Minibinder designs against a flavin reductase like domain-containing protein

The target was a flavin reductase like domain-containing protein.

Target sequence: MSDFKEILAEEIKNNPFGLIGKDWTLITAENEGKVNTMTASWGGLGVMWGKDVAFVVIRPQRYTKEFIDNTDKFSLTFFDEDFRKELSYCGKVSGREEDKISQIGFNIEHLNDTPYFKESKMAIICKKMYSQKLEPQCFIAEGIDGRWYPQKDYHTLYIAEITNVLVKED

Starting binder sequence: QKKLTSFEKFVAALNKFLERLADDIEENGEISKEAIFAYAKKYFPDGEFGDISAESQYDAFYKRAKELLKERQ

All structures and binding outcomes here were predicted from modelled interfaces, and none was measured.

Design 1. Q57L and A60S changed helix 3 of the starting binder, the first reference. Q57 had rested against target W24, and A60 had grazed target R84. Predicted binding outlook: likely positive. L57 stayed on W24, while S60 joined it there and hydrogen-bonded to R84. Binder F49 also reached target S88, and binder F44 left target K92. Better coverage of the tryptophan or the new hydrogen bond may have helped. This design became the reference.

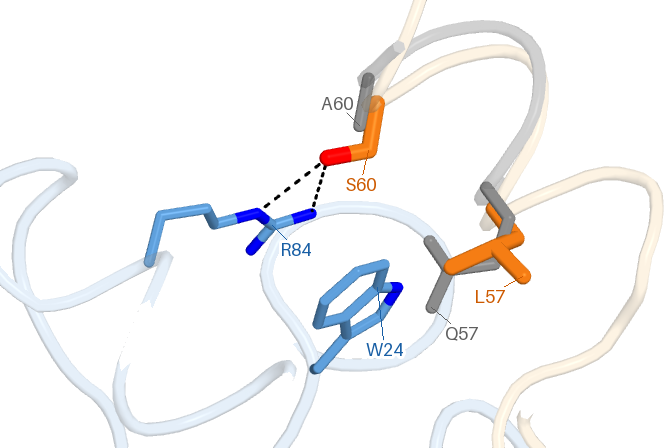
Q57L and A60S beside target W24 and R84, with old side chains in gray, new ones in orange and target residues in blue. In every panel, a dashed line is a polar contact in that particular model; the text follows the consensus of the predictions, so the two can differ.

Design 2. D51W replaced a loop aspartate that had lain against target M38, formed a salt bridge with target R62 and shared a backbone hydrogen bond with target S41. Note on D51W: it was predicted to weaken affinity. W51 instead met target T39 and G91, hydrogen-bonding to the G91 backbone, and binder F49 left target S88. The bulky, uncharged ring probably could not make up for the aspartate's polar contacts.

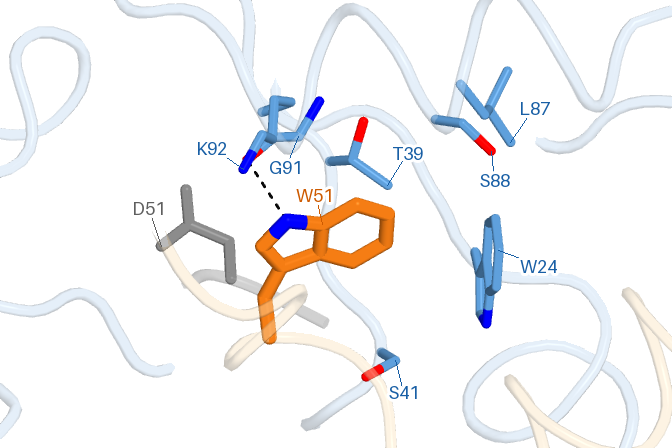
D51W among target residues including T39, S41 and G91.

Design 3. V11H altered a helix 1 valine that had leaned on target K85. Built from the reference, the variant was predicted to be the weaker binder. H11 still touched K85, so the contacts did not explain the loss, although a larger, more polar ring may have fitted less well.

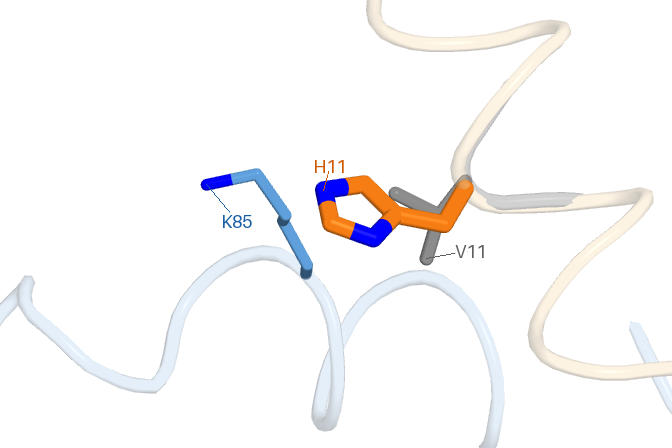
V11H next to target K85.

Design 4. F7L in helix 1 was paired with L57T in helix 3. F7 had nestled among target K85, E86, Y89, Q103 and I104, with a backbone hydrogen bond to Q103, and L57 had covered target W24. Predicted binding outlook: likely strongly negative. The binder could not be placed reliably on the target. Shrinking two hydrophobic contacts together may have undermined the interface, but the effects could not be separated.

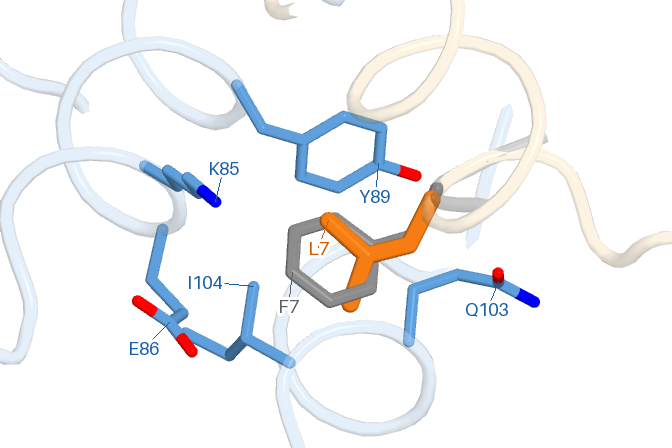
F7L with target K85, E86, Y89, Q103 and I104.

Design 5. E48L and E55M made two acidic positions hydrophobic. E48, in the loop, had brushed target K92, and E55, in helix 3, had formed a salt bridge with target R147. Note on this pair: it left predicted affinity about as it was. Neither new residue kept a steady target contact, suggesting that the old interactions had contributed little. The reference was retained.

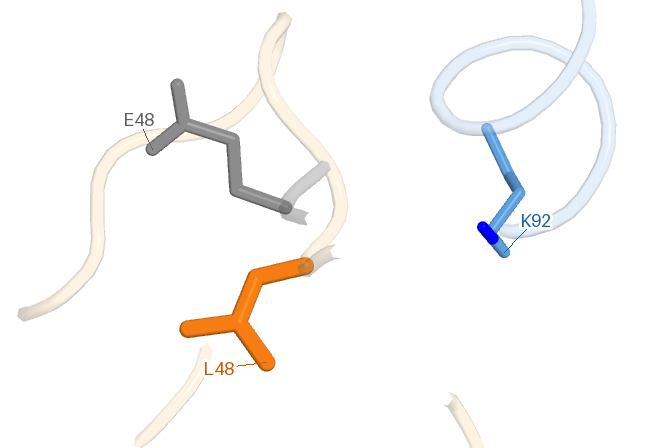
E48L near target K92.

Design 6. E55A and D59T removed two acids from helix 3, where E55 had paired with target R147 and D59 had skimmed target K22. Against the reference, this variant was the weaker binder in the prediction. Neither replacement held on to the target. Binder D51 traded its packing on target M38 and a backbone bond to S41 for hydrogen bonds to target W42 and H155. Binder S60 left target W24, and binder F44 regained target K92. Since design 5 had tolerated losing the R147 bridge, this rearrangement seemed the likelier cause.

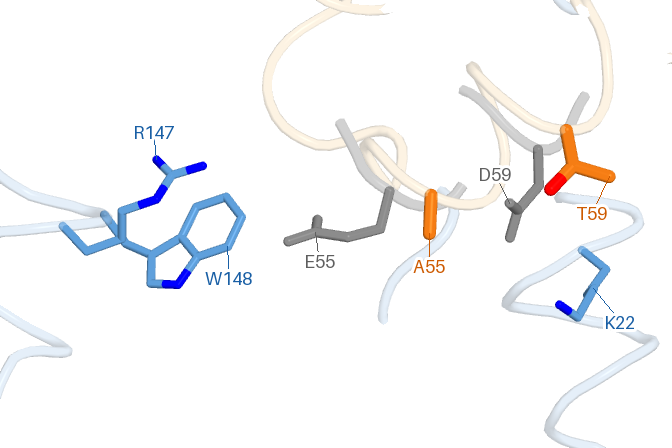
E55A and D59T with target K22, R147 and W148.

Design 7. L14F in helix 1 accompanied G50A and I52A in the loop. L14 had touched target K85, the G50 backbone had hydrogen-bonded to target R62, and I52 had sat against target W24 and T39. Predicted binding outlook: likely negative. F14 stayed on K85, but A50 and A52 only grazed target W148 and S41, respectively. Binder D51 lost its packing on target M38 and a backbone bond to S41. Trimming the isoleucine or stiffening the glycine position may have unseated the loop, despite new contacts elsewhere along it.

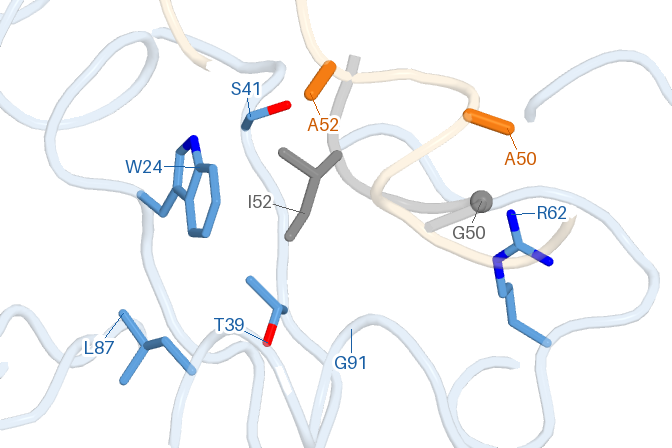
G50A and I52A among target residues including W24, T39, S41 and R62.

Design 8. F7I and E48M replaced the helix 1 ring lodged beside target Y89 and I104 and the loop acid that had just reached target K92. Note on these changes: they weakened predicted affinity. I7 kept the ring's partners except target K85, while M48 lay against K92 and made a backbone hydrogen bond with it. Isoleucine probably filled the site less fully than phenylalanine, although F7I was not tested alone.

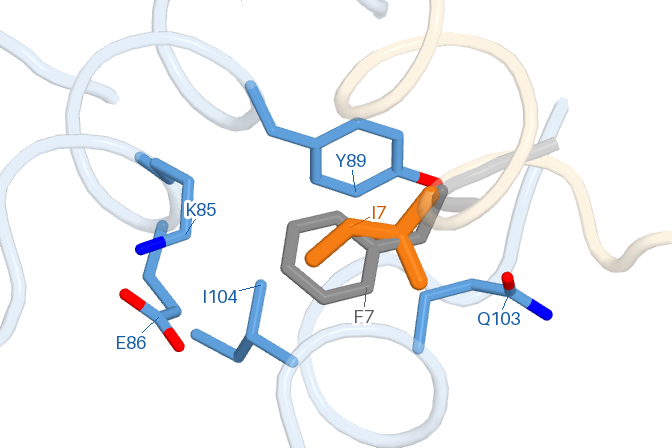
F7I with target K85, E86, Y89, Q103 and I104.

Design 9. A35Q lengthened a helix 2 residue that had made no lasting target contact. The variant was built from the reference and was predicted to be the stronger binder. Q35 did not engage the target either, but target K92 gained a salt bridge with binder D46 and a hydrogen bond with the backbone of binder E48. Any benefit was presumably indirect, perhaps through the position of the loop. This design became the reference.

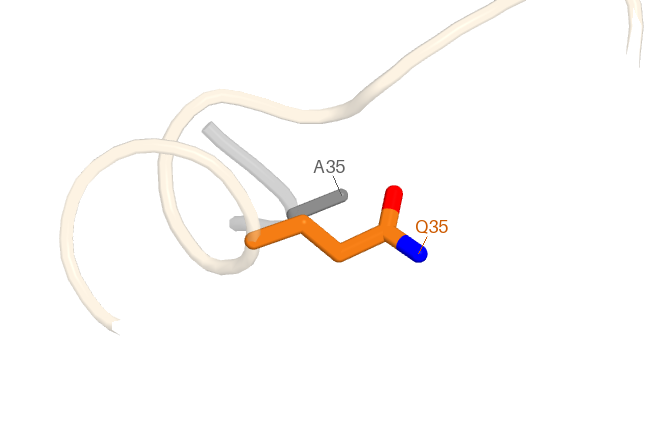
A35Q, with no target residue close enough to be drawn.

Design 10. R64E reversed the charge of a helix 3 residue that had lacked a steady partner on the target. Predicted binding outlook: likely neutral. E64 only brushed target R84, and binder N15 gained a hydrogen bond to target K85. These polar contacts were perhaps too loose or exposed to matter, and the change was not kept.

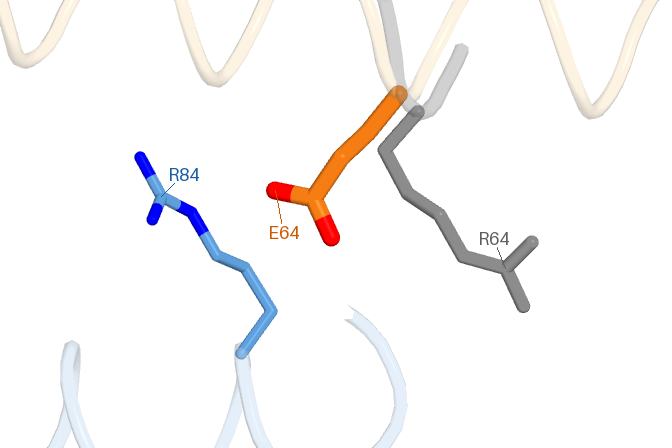
R64E near target R84.

Design 11. F7A and D51Y changed both the helix 1 ring beside target Y89 and I104 and the loop aspartate that had engaged target M38, S41 and R62. Note on this combination: it was predicted to weaken affinity greatly. No dependable bound arrangement emerged. Losing hydrophobic bulk at one site and negative charge at the other probably removed two anchors, consistent with designs 2, 4 and 8.

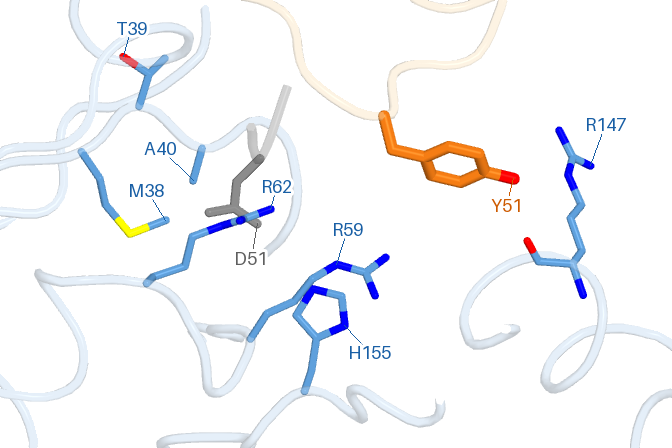
D51Y, laid onto the earlier design's pose, with target residues including M38, R59 and R62.

Design 12. V11W put a large aromatic ring where the helix 1 valine had met target K85. Compared with the reference, the variant was predicted to be a far weaker binder. W11 still lay on K85, and binder E48 lost its backbone bond to target K92. That hardly explained so large a drop, but together with V11H the result suggested limited room at this position.

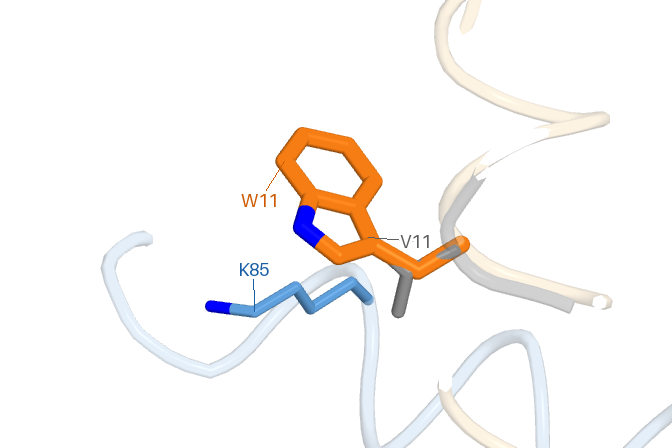
V11W next to target K85.

Design 13. L21V in helix 1 and F61W in helix 3 changed residues with no stable contact to the target. Predicted binding outlook: likely positive. Neither replacement joined the interface, and the only gain was binder D51 settling against target A40. The contacts explained little, though repacking within the binder may have helped. Both changes entered the reference.

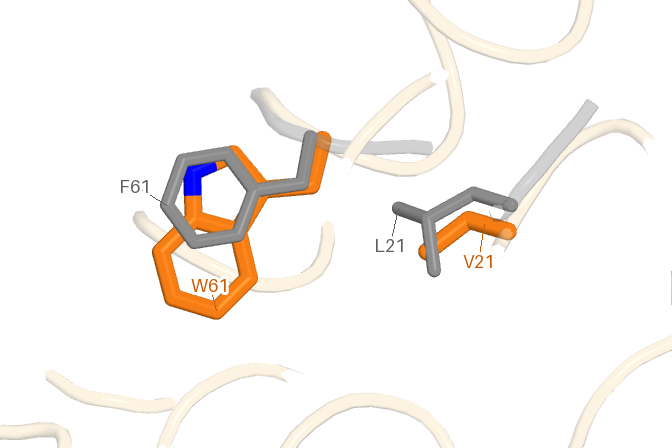
L21V and F61W, with no target residue close enough to be drawn.

Design 14. V11S exchanged the helix 1 valine on target K85 for a small polar residue. Note on V11S: predicted affinity stayed about the same. S11 made only glancing contact with K85. Alongside the histidine and tryptophan results, this suggested that small size mattered more here than hydrophobic contact. The reference kept valine.

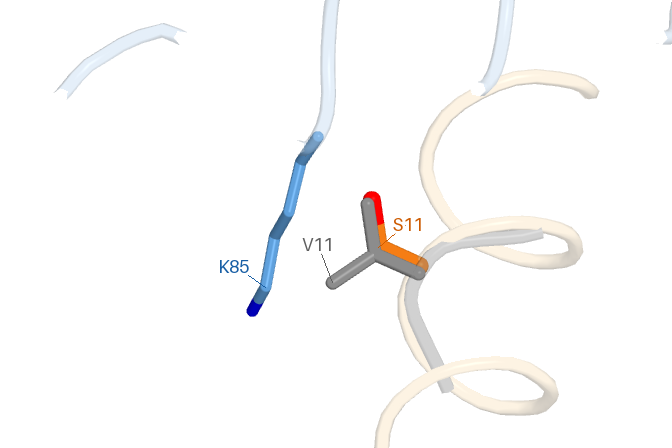
V11S next to target K85.

Design 15. N15D, F37Q and E48N changed helix 1, helix 2 and the loop, respectively. N15 and F37 had lacked steady target contacts, while the E48 backbone had bonded to target K92. Built from the reference, this variant was the stronger predicted binder. D15 formed a salt bridge with target K85, N48 kept the backbone bond, and Q37 stayed off the interface. Binder F44 returned to K92, while binder F7, D51 and E55 let go of target K85, A40 and R147, respectively. The new charge pair was a plausible contributor, but no design isolated it. All three changes entered the reference.

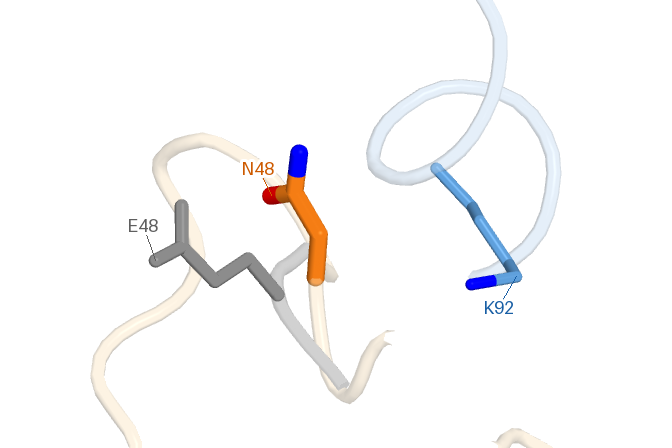
E48N beside target K92.

Design 16. K33F in helix 2 and D59E in helix 3 replaced residues that had no persistent target contact in the reference. Predicted binding outlook: likely neutral. F33 found no partner, while the longer E59 reached target K22 in a salt bridge. Exposed charge pairs compete with water, which may be why no gain appeared. Neither change was kept.

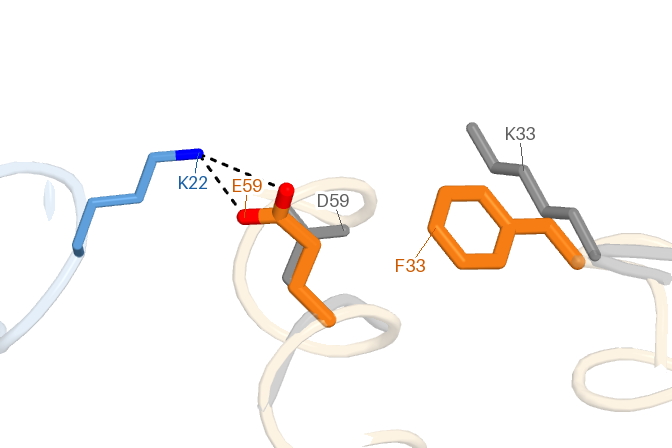
D59E and K33F, shown with target K22.

Design 17. L14Y and D15P changed neighbours in helix 1 that had both engaged target K85, L14 by packing and D15 by a salt bridge. Note on this pair: it sharply weakened predicted affinity. Y14 remained on K85, but P15 lost the bridge. Binder T5 reached target Q103 and binder F10 met K85, while binder S6 lost its bond to target Y89 and binder F44 and D46 left target K92. Proline lacks the backbone NH that holds a helix together, so distortion was a plausible cause, though the larger tyrosine may have contributed.

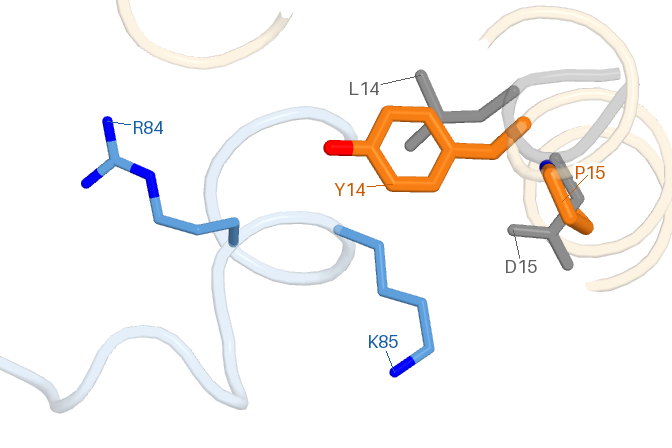
L14Y and D15P with target R84 and K85.

Design 15 was the best overall and was predicted to bind far better than the starting binder. It carried N15D, L21V, A35Q, F37Q, E48N, Q57L, A60S and F61W.

Final binder sequence: QKKLTSFEKFVAALDKFLERVADDIEENGEISKEQIQAYAKKYFPDGNFGDISAESLYDSWYKRAKELLKERQ

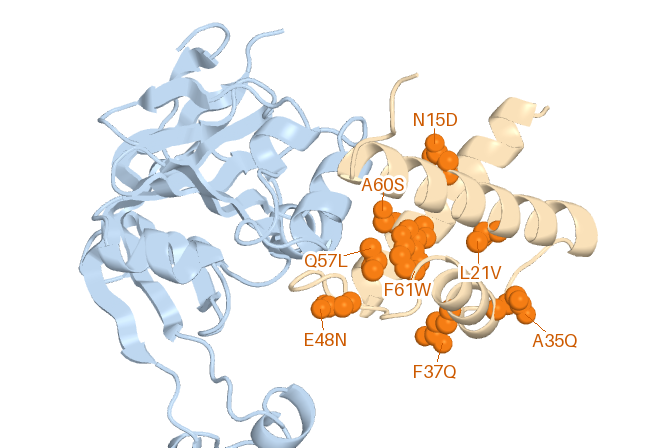
The final complex, with the target in pale blue, the binder in pale orange and side chains that differ from the start as orange spheres.

In binder helix 1, the predictions favored phenylalanine at position 7 against target E86, Y89, Q103 and I104. Binder F10 packed nearby and binder S6 hydrogen-bonded to target Y89 and E98, though neither was varied. Facing target K85, the favored arrangement was a small residue at 11, leucine at 14 and an acid at 15.

In the binder loop, the predictions favored aspartate at 51 for target R62 and S41, flanked by a flexible G50 and a hydrophobic I52, with binder F44, D46, N48 and F49 gathered around target K92. In helix 3, they favored leucine at 57 and serine at 60 on target W24, with the serine also bonding to target R84. Changes away from the interface, at 35 and at 21 with 61, also improved predicted binding.

The predictions argued against bulky rings at 11 or 51 and, on the evidence of combined changes, against smaller residues at 7 or 52 and proline within helix 1. They showed little reward for salt bridges to target K22 or R147.